Substitutions in a nanobody modelled against UPF0342 protein LVIS_1488

The target is UPF0342 protein LVIS_1488, from Lactobacillaceae: MADKMQALGAQLTQALQETDEFKALKAAFATMKEDDATYKLFKRFQQIQMDLQQKQMAGQQVTDDEMSRARDVADQVAKIEAVKTLMDAERGVNALLNQLNQTITQPIQDIYAG

The starting binder is a nanobody, numbered sequentially along its chain: QLQLQESGPGLVKPSETLSLTCTVSGGSINWWGNYWGWIRQPPGKGLEWIGHIYGVENTDYNPSLENRVTISVDTSKNQFSLKLSSVTAADTAVYYCARSKLGSIDLGHRGQGTLVTVSS

Modelled complex:
């Protein structure tokens, strides 16, 4: 019943959590959360993203006021040092996963290359 | 679906400015929460983050490059660009443009990459 691919996937999940990149992401989020004002602003940013994504999926137009408010919150949150550290950590994890994905899928790409 | 495509010269002379453009389709460069960035991979080495821009004028650059880098947006063309001045052979790399979102890991939102060679 256990597929070889599924078993290897479980090992990859464990290995990911041991990487410096994952640990940096976890630590960066914890640090940001320690400052209540920063954490509240980050959560407001997330809520705005979710609300506007839902409008787009429903085919509704985003008003100029909504766009301006969203941009202002995004600019405020992105200037915070703790959030910049979180963004750096996210880039690290993303690079790791992109490299892994490239390695895993290279044989498929080789088939199409001929 | 969002697609990014790099364009620009593949060969740049030492001491000149490397200039690349990323054209965004399937989405708006003005959407909030997106960071429009550049990364590069020198031959045989790992990915190096160059910088990103969010909004029209908010930039963050890799400290090792910040004196030579400018990232800008042209909202009318739905494009963003990279200028890297005073290039040397060390700047030879495959350059990718990319979209990131704060609080999200998003595989596959980068261009195919374009090789830029710095050579006399």
């Amino acid at each position: 019943m256990a597929d070889k691919m599924q078993a290897l996937g479980a090992q990859l999940t464990q290995a990911l959590q041991e990487t410096d990149e994952f640990k940096a992401l976890k630590a960066a989020f914890a640090t940001m959360k320690e400052d209540d004002a920063t954490y509240k602003l980050f959560k407001r940013f997330q809520q705005i993203q979710m609300d506007l994504q839902q409008k787009q999926m429903a085919g509704q137009q985003v008003t100029d006021d909504e766009m301006s408010r969203a941009r202002d919150v995004a600019d405020q949150v992105a200037k915070i040092e703790a959030v910049k550290t979180l963004m750096d950590a996210e880039r690290g994890v993303n690079a790791l996963l992109n490299q892994l994905n490239q390695t895993i899928t290279q044989p498929i790409q080789d088939i199409y290359a001929g | 679906q969002l697609q990014l495509q790099e364009s620009g010269p593949g060969l740049v002379k030492p001491s000149e400015t490397l200039s690349l453009t990323c054209t965004v389709s399937g989405g708006s460069i003005n959407w909030w929460g997106n960071y429009w960035g550049w990364i590069r991979q020198p031959p045989g080495k790992g990915l190096e983050w160059i910088g990103h821009i969010y909004g029209v004028e908010n930039t963050d650059y890799n400290p090792s490059l910040e004196n030579r880098v400018t990232i800008s947006v042209d909202t009318s063309k739905n494009q963003f660009s990279l200028k890297l001045s005073s290039v040397t052979a060390a700047d030879t790399a495959v350059y990718y443009c990319a979209r990131s979102k704060l609080g999200s890991i998003d595989l596959g939102h980068r261009g195919q990459g374009t090789l830029v060679t710095v050579s006399s």

Every structure and binding outcome here is a computed prediction, and none has been measured.

The binder's Tyr54, in CDR2, rests against target Asp75 and Ala78, while its Leu102, in CDR3, sits among target Phe42, Phe45, Val77 and Val83. What happens if we change tyrosine 54 to phenylalanine and leucine 102 to histidine?

Prediction: The mutant is less likely to bind, by the model, and has no reliable placement on the target. Polar histidine may suit that greasy pocket poorly, though the lost tyrosine hydroxyl could also matter. The starting design remains the parent sequence, which changes only when a mutant improves on it.

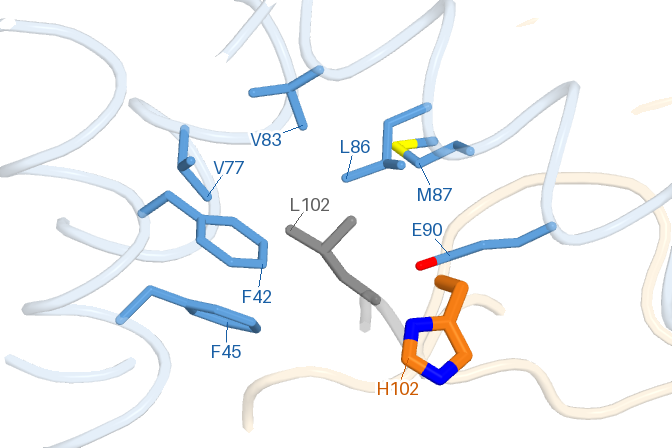
Leucine 102 to histidine, overlaid on the parent's pose, with the old side chain gray, the new one orange and target residues, including Phe42, Phe45 and Val83, blue. Throughout, dashed lines are the polar contacts of just the one model drawn; the discussion ignores those that don't recur across predictions.

In CDR1, Trp32 spreads across target Ile48, Gln49, Leu52, Met67 and Ala70, and Tyr35 meets target Met87. What follows from tryptophan 32 to tyrosine with tyrosine 35 to aspartate?

Prediction: Predicted affinity decreases, and the binder's position becomes uncertain. A smaller ring probably covers less nonpolar surface, and a charge beside methionine may be costly to bury.

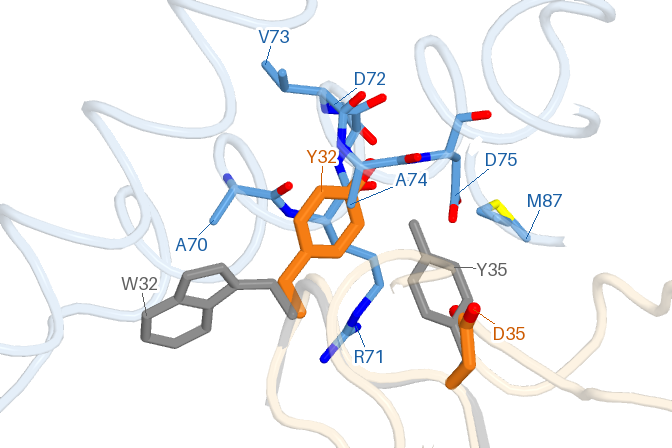
Tryptophan 32 to tyrosine and tyrosine 35 to aspartate, overlaid on the parent's pose, with target Ala70, Arg71 and Met87.

In CDR3, Ser104 grazes target Glu90, and Ile105 lies against target Glu90, Val93 and Asn94. How does the binder fare with serine 104 to arginine and isoleucine 105 to asparagine?

Prediction: The modelled interaction gets weaker, with no dependable pose. Arginine could in principle pair with target Glu90, but losing the nonpolar isoleucine may outweigh any such benefit.

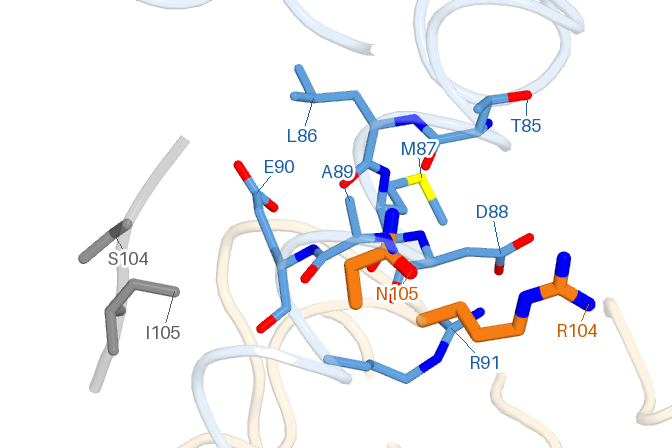
Serine 104 to arginine and isoleucine 105 to asparagine, overlaid on the parent's pose, with target Met87, Glu90 and Arg91.

Lys101, also in CDR3, only brushes target Gln49 and Glu90. What if lysine 101 to asparagine accompanies isoleucine 105 to tyrosine, at that same contact with target Val93?

Prediction: The pair is predicted to impair binding, and the complex is too uncertain to read. Tyrosine may be too bulky for the isoleucine's place, although its effect cannot be separated from the lysine's removal.

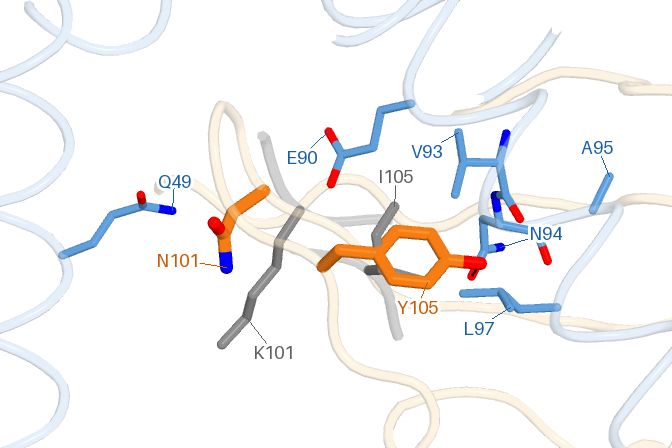
Lysine 101 to asparagine and isoleucine 105 to tyrosine, with target Gln49, Glu90, Val93 and Asn94.

Asp60 in CDR2 lightly touches target Met87, and the backbone of Gly103 in CDR3 hydrogen-bonds to target Glu90. What should we expect from aspartate 60 to asparagine and glycine 103 to histidine?

Prediction: By the model, binding becomes less likely, and no trustworthy pose emerges. Glycine permits backbone angles that other residues resist, so histidine may distort the loop.

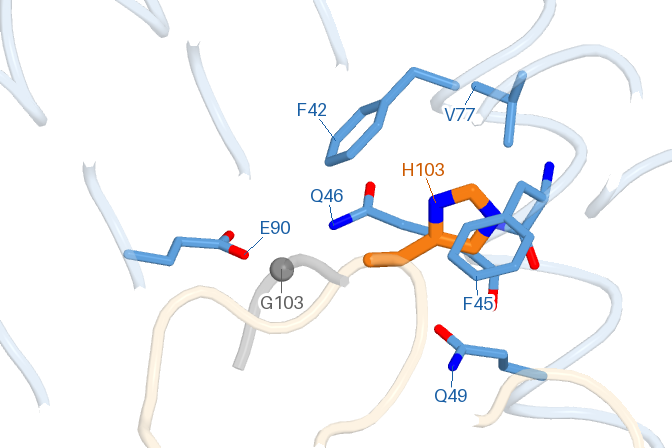
Glycine 103 to histidine, overlaid on the parent's pose, with target Phe42, Phe45 and Glu90.

Gly33 in CDR1 skims target Phe45, Gln49 and Ala74, and the binder's Tyr54 leans on target Asp75 and Ala78. Where do glycine 33 to valine and tyrosine 54 to valine take us?

Prediction: Predicted affinity increases, and both substitutions enter the parent sequence. Val33 nestles against target Phe45, Ile48, Gln49 and Leu52, with a backbone hydrogen bond to Gln49, while Val54 hardly reaches the target. The binder's Gly26 gains a backbone hydrogen bond to target Gln56, though its Trp31 leaves target Met67 and its Trp32 trades target Leu52 for Arg71. Added nonpolar packing may help, as may the reduced bulk in CDR2.

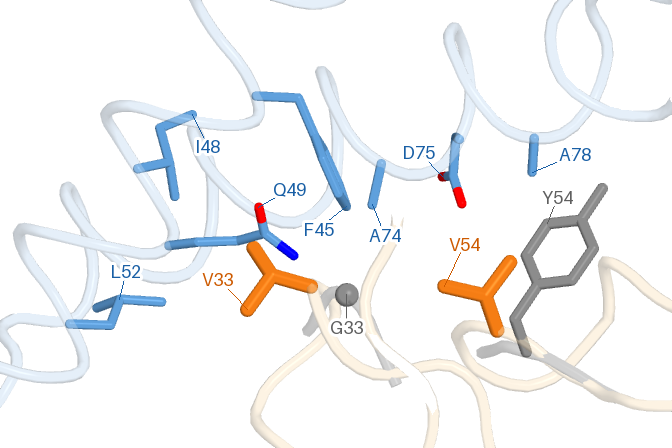
Glycine 33 to valine and tyrosine 54 to valine, with target Phe45, Ile48, Gln49, Leu52 and Ala78.

The binder's Val33 now occupies that patch around target Phe45, while Ser100 in CDR3 just reaches target Met87. What comes of valine 33 to glycine with serine 100 to glutamate?

Prediction: The modelled interaction gets stronger, and both substitutions are carried forward alongside Val54. Glu100 forms a salt bridge with target Arg91. Gly33 gives up the valine's packing and hydrogen bond, but the binder's Trp32 picks up target Phe45, Ile48 and Gln49. Plausibly, the tryptophan compensates for the valine while the charge pair adds an anchor.

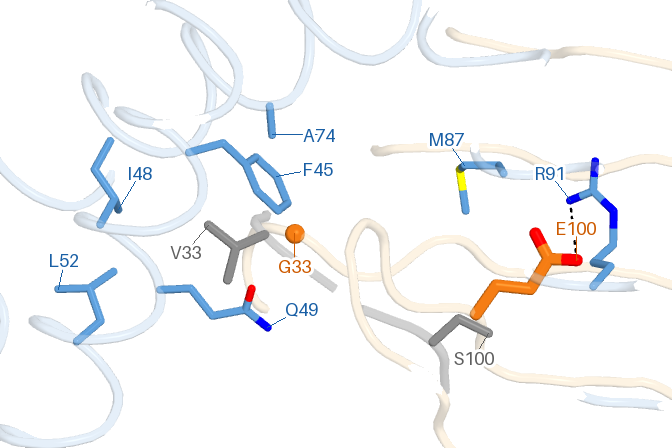
Valine 33 to glycine and serine 100 to glutamate, with target Phe45, Gln49, Met87 and Arg91.

The binder's Leu102 is surrounded by target Phe42, Phe45, Val77, Val83 and Met87, and its Gly103 still bonds to target Glu90. What do leucine 102 to tyrosine and glycine 103 to arginine do?

Prediction: Predicted affinity decreases sharply, and the model cannot place the binder with confidence. Enlarging adjacent residues probably overcrowds this part of CDR3.

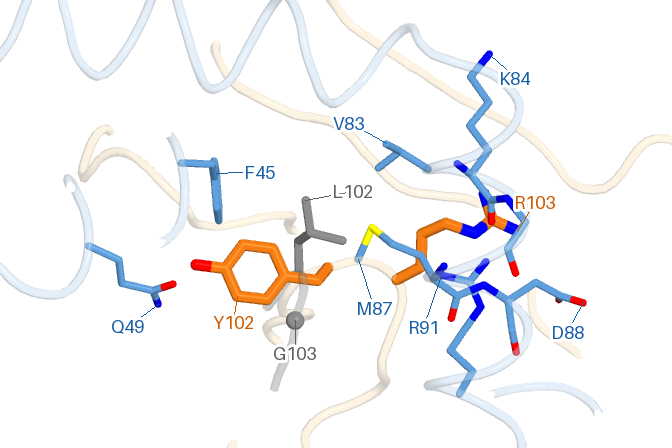
Leucine 102 to tyrosine and glycine 103 to arginine, overlaid on the parent's pose, with target Phe45, Val83 and Met87.

Leu102's pocket includes the target's Phe42 and Phe45, and farther along CDR3 the backbone of Asp106 hydrogen-bonds to target Asn94. How about leucine 102 to phenylalanine with aspartate 106 to arginine?

Prediction: This mutant is far less likely to bind, by the model, and its pose is unresolved. Phenylalanine is nonpolar too, so the pocket may select for shape, but the charge reversal could also be responsible.

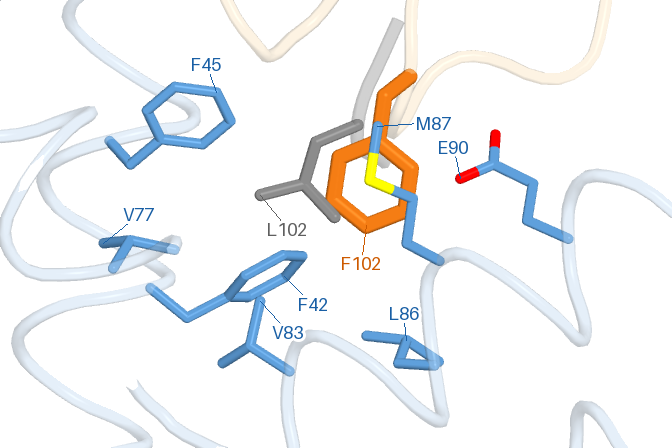
Leucine 102 to phenylalanine, with target Phe42, Phe45, Val77 and Val83.

The binder's Glu100 pairs with target Arg91, close to where its Leu102 meets target Met87. What is the effect of glutamate 100 to aspartate and leucine 102 to tyrosine?

Prediction: The modelled interaction gets much weaker, leaving no credible arrangement to inspect. Aspartate keeps the charge but may lack the reach, while tyrosine would bring bulk and a hydroxyl into a nonpolar pocket.

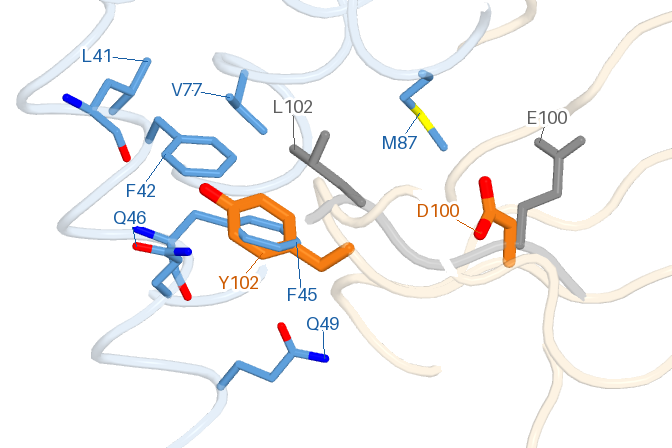
Glutamate 100 to aspartate and leucine 102 to tyrosine, overlaid on the parent's pose, with target Phe42, Phe45 and Met87.

In the current parent sequence, Tyr35 contacts target Ala78 and Met87, and Asp60 makes a salt bridge with target Lys84. Which way do tyrosine 35 to methionine and aspartate 60 to serine move things?

Prediction: Together they are predicted to impair binding. Met35 lies against target Phe45 and Met87, but Ser60 only grazes target Ala78 and Lys84, and the binder's Trp32 loses target Phe45, Ile48 and Gln49. The missing salt bridge and altered packing may outweigh gains elsewhere, such as framework Leu47 reaching target Asn98.

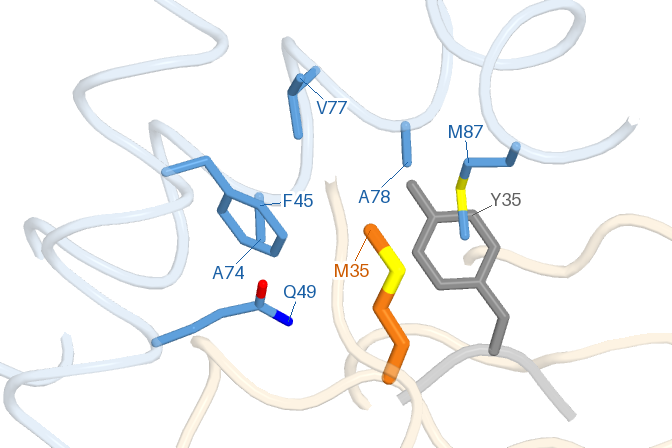
Tyrosine 35 to methionine, with target Phe45, Ala78 and Met87.

The parent's Trp32 spans target Phe45, Ile48, Gln49, Leu52, Met67, Ala70 and Ala74, whereas its Lys101 skirts target Gln49, Met87 and Glu90. What happens with tryptophan 32 to valine and lysine 101 to glutamine?

Prediction: Predicted affinity is about unchanged, and the parent sequence stays. Val32 settles against target Met67, Ala70 and Arg71, while the binder's Trp31 takes over target Leu52. A smaller nonpolar residue may suffice when its neighbour covers part of the vacated surface.

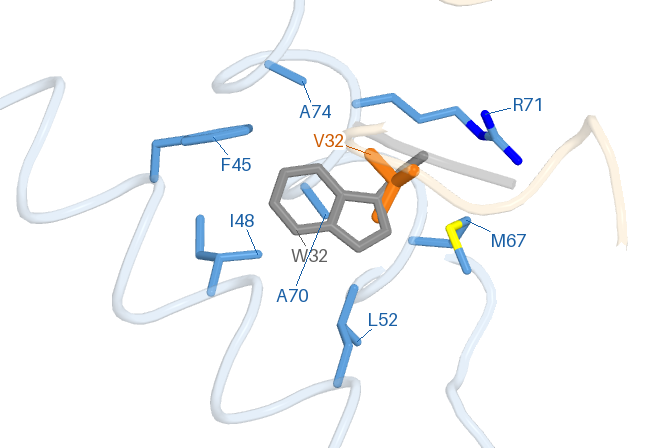
Tryptophan 32 to valine, with target Leu52, Met67, Ala70 and Arg71.

Consider that same broad Trp32 contact, along with the bond from the binder's Gly103 to target Glu90. What if tryptophan 32 to valine comes with glycine 103 to proline?

Prediction: Binding is much less likely, by the model. Val32 sits much as before, but Pro103 merely brushes target Gln46 and Glu90, the binder's Leu102 loses target Val83, and its Ile105 loses target Val93. Since the previous mutant tolerates the valine, proline is the likelier cause: it has no backbone amide hydrogen to donate, and it constrains the loop.

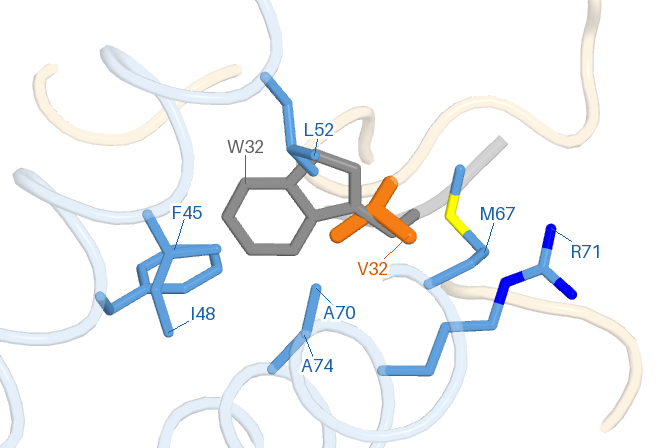
Tryptophan 32 to valine, with target Phe45, Leu52, Met67 and Ala70.

The binder's Asp60 pairs with target Lys84, and its Ile105 rests on target Glu90, Val93 and Asn94. How do aspartate 60 to asparagine and isoleucine 105 to leucine fare?

Prediction: There is a large decrease in predicted affinity. Asn60 makes only glancing contacts and no salt bridge, Leu105 has no lasting hold on the target, and the binder's Leu107 leaves target Asn98. Both substitutions preserve size, which suggests that charge, branching or both matter here.

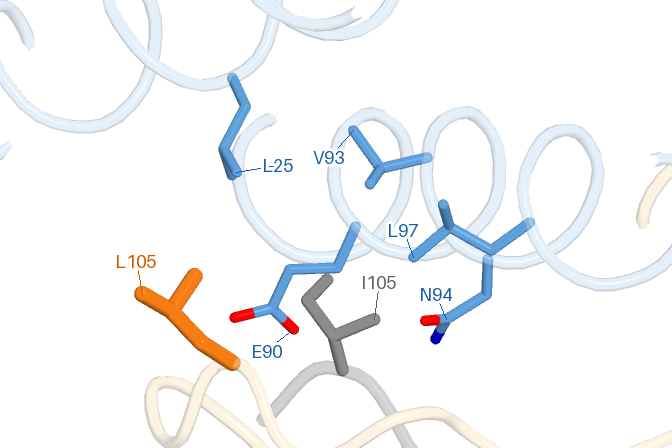
Isoleucine 105 to leucine, with target Glu90, Val93, Asn94 and Leu97.

With the binder's Trp32 on the patch around target Met67 and its Asp60 beside target Lys84, what results from tryptophan 32 to serine and aspartate 60 to proline?

Prediction: The modelled interaction gets weaker. Ser32 hydrogen-bonds to target Gln49 and touches Ala70 and Arg71, while Pro60 lies against target Ala78 and Lys84. The binder's Gly33 and Tyr35 also gain hydrogen bonds, but these apparently do not repay the lost nonpolar coverage and salt bridge.

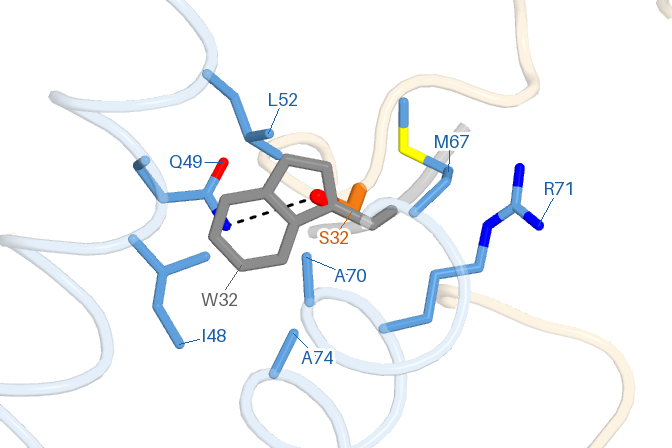
Tryptophan 32 to serine, with target Gln49, Ala70 and Arg71.

Trp31 in CDR1 lies on target Gln56 and Met67, while Gly55 in CDR2 has no consistent partner. What do you expect of tryptophan 31 to serine and glycine 55 to asparagine?

Prediction: The pair is predicted to improve binding, and both join the parent sequence. Ser31 makes no stable contact, but Asn55 fits against target Arg71 and Asp75, hydrogen-bonding to both and to the Arg71 backbone. An amide can both donate and accept hydrogen bonds, which likely suits these oppositely charged residues, though removing the tryptophan may contribute too.

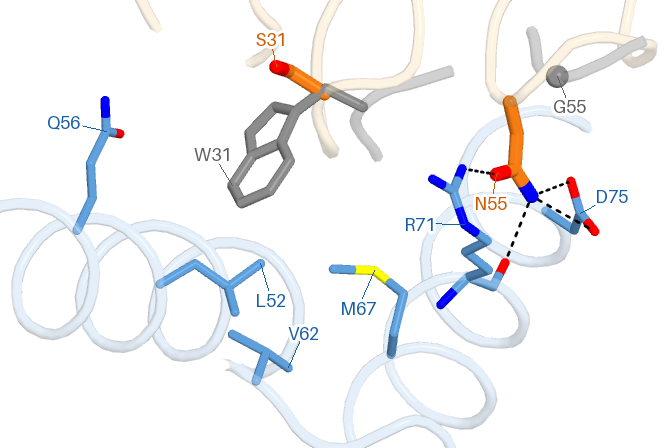
Tryptophan 31 to serine and glycine 55 to asparagine, with target Gln56, Met67, Arg71 and Asp75.

In this parent sequence, Glu100 still pairs with target Arg91, and Gly103 bonds to target Glu90. What follows from glutamate 100 to aspartate and glycine 103 to asparagine?

Prediction: Predicted affinity decreases steeply, and no pose can be trusted. A shorter acid and a less flexible backbone could each pull CDR3 out of register with the target helix.

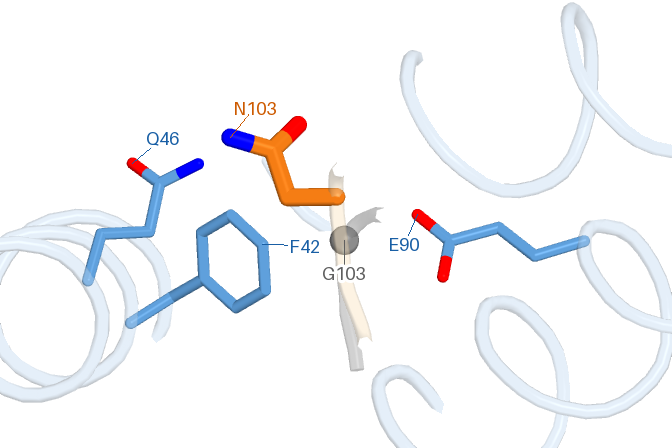
Glycine 103 to asparagine, with target Phe42, Gln46 and Glu90.

The binder's Asp60 retains its salt bridge to target Lys84, and its Leu102 now contacts target Phe42, Phe45, Val83, Leu86 and Met87. What about aspartate 60 to asparagine with leucine 102 to tyrosine?

Prediction: These substitutions are predicted to impair binding severely, and the model settles on no clear complex. A lost charge pair and an overfilled pocket are both plausible causes.

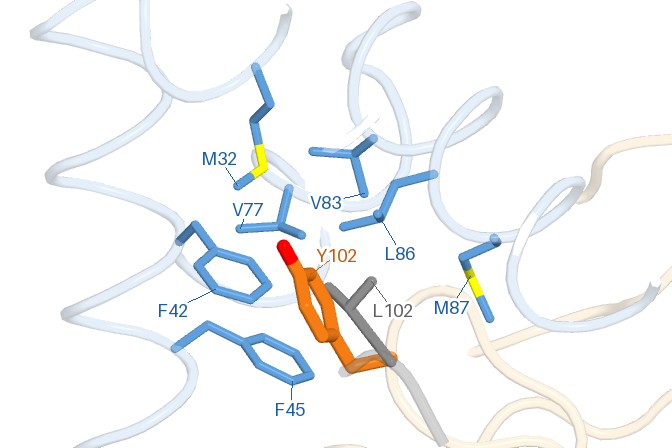
Leucine 102 to tyrosine, overlaid on the parent's pose, with target Phe42, Phe45, Leu86 and Met87.

The binder's Gly103 and Ile105 both engage target Glu90, with the isoleucine also covering target Val93 and Asn94. What do glycine 103 to tyrosine and isoleucine 105 to leucine bring?

Prediction: The modelled interaction gets far weaker. Tyr103 keeps the backbone bond to target Glu90 and adds contact with target Phe42 and Gln46. However, Leu105 again disengages, the binder's Leu107 again loses target Asn98, and its Asn55 no longer presses against target Asp75. The repetition suggests that leucine's shape fits poorly at 105, without clearing the tyrosine.

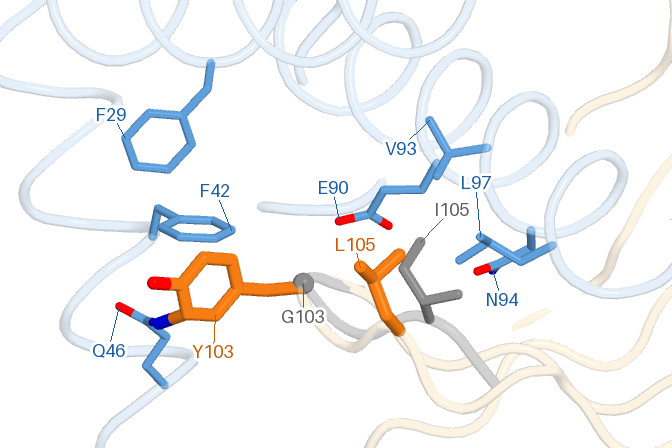
Glycine 103 to tyrosine and isoleucine 105 to leucine, with target Phe42, Gln46, Glu90 and Val93.

The best design overall carries tryptophan 31 to serine, tyrosine 54 to valine, glycine 55 to asparagine and serine 100 to glutamate. By the model, it is far more likely to bind than the starting design, and its interface is predicted with confidence.

Its sequence is: QLQLQESGPGLVKPSETLSLTCTVSGGSINSWGNYWGWIRQPPGKGLEWIGHIVNVENTDYNPSLENRVTISVDTSKNQFSLKLSSVTAADTAVYYCAREKLGSIDLGHRGQGTLVTVSS

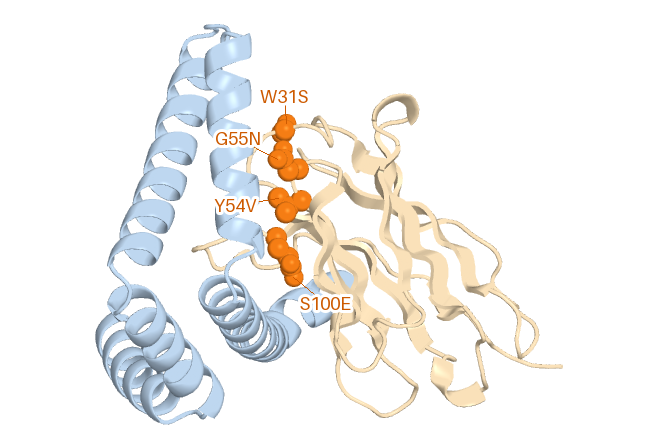
The whole final complex, with the target pale blue, the binder pale orange and the side chains that differ from the start as orange spheres.

What, then, does this target want from a binder? Because the substitutions come in pairs, each preference is an inference. In CDR3, the predictions favor aliphatic side chains of particular shapes: Leu102 in the pocket of target Phe42, Phe45, Val83, Leu86 and Met87, and Ile105 against target Val93. Between them they favor Gly103, whose backbone bonds to target Glu90. The binder's Leu107, never varied, extends this contact to target Leu97 and Asn98. In CDR1, they favor nonpolar cover for the patch around target Leu52, Met67 and Ala70. Trp32 supplies it, and valine appears tolerable there while the binder still has Trp31.

Around these nonpolar contacts, the predictions favor matched polar partners: Glu100 for target Arg91, Asp60 for target Lys84, and Asn55 for target Arg71 and Asp75. Large aromatic residues appear dispensable at binder positions 31 and 54. The changes to avoid, by the model, are rings at 102, replacing the glycine at 103, exchanging isoleucine at 105 even for leucine, shortening the acid at 100 and removing the charge at 60.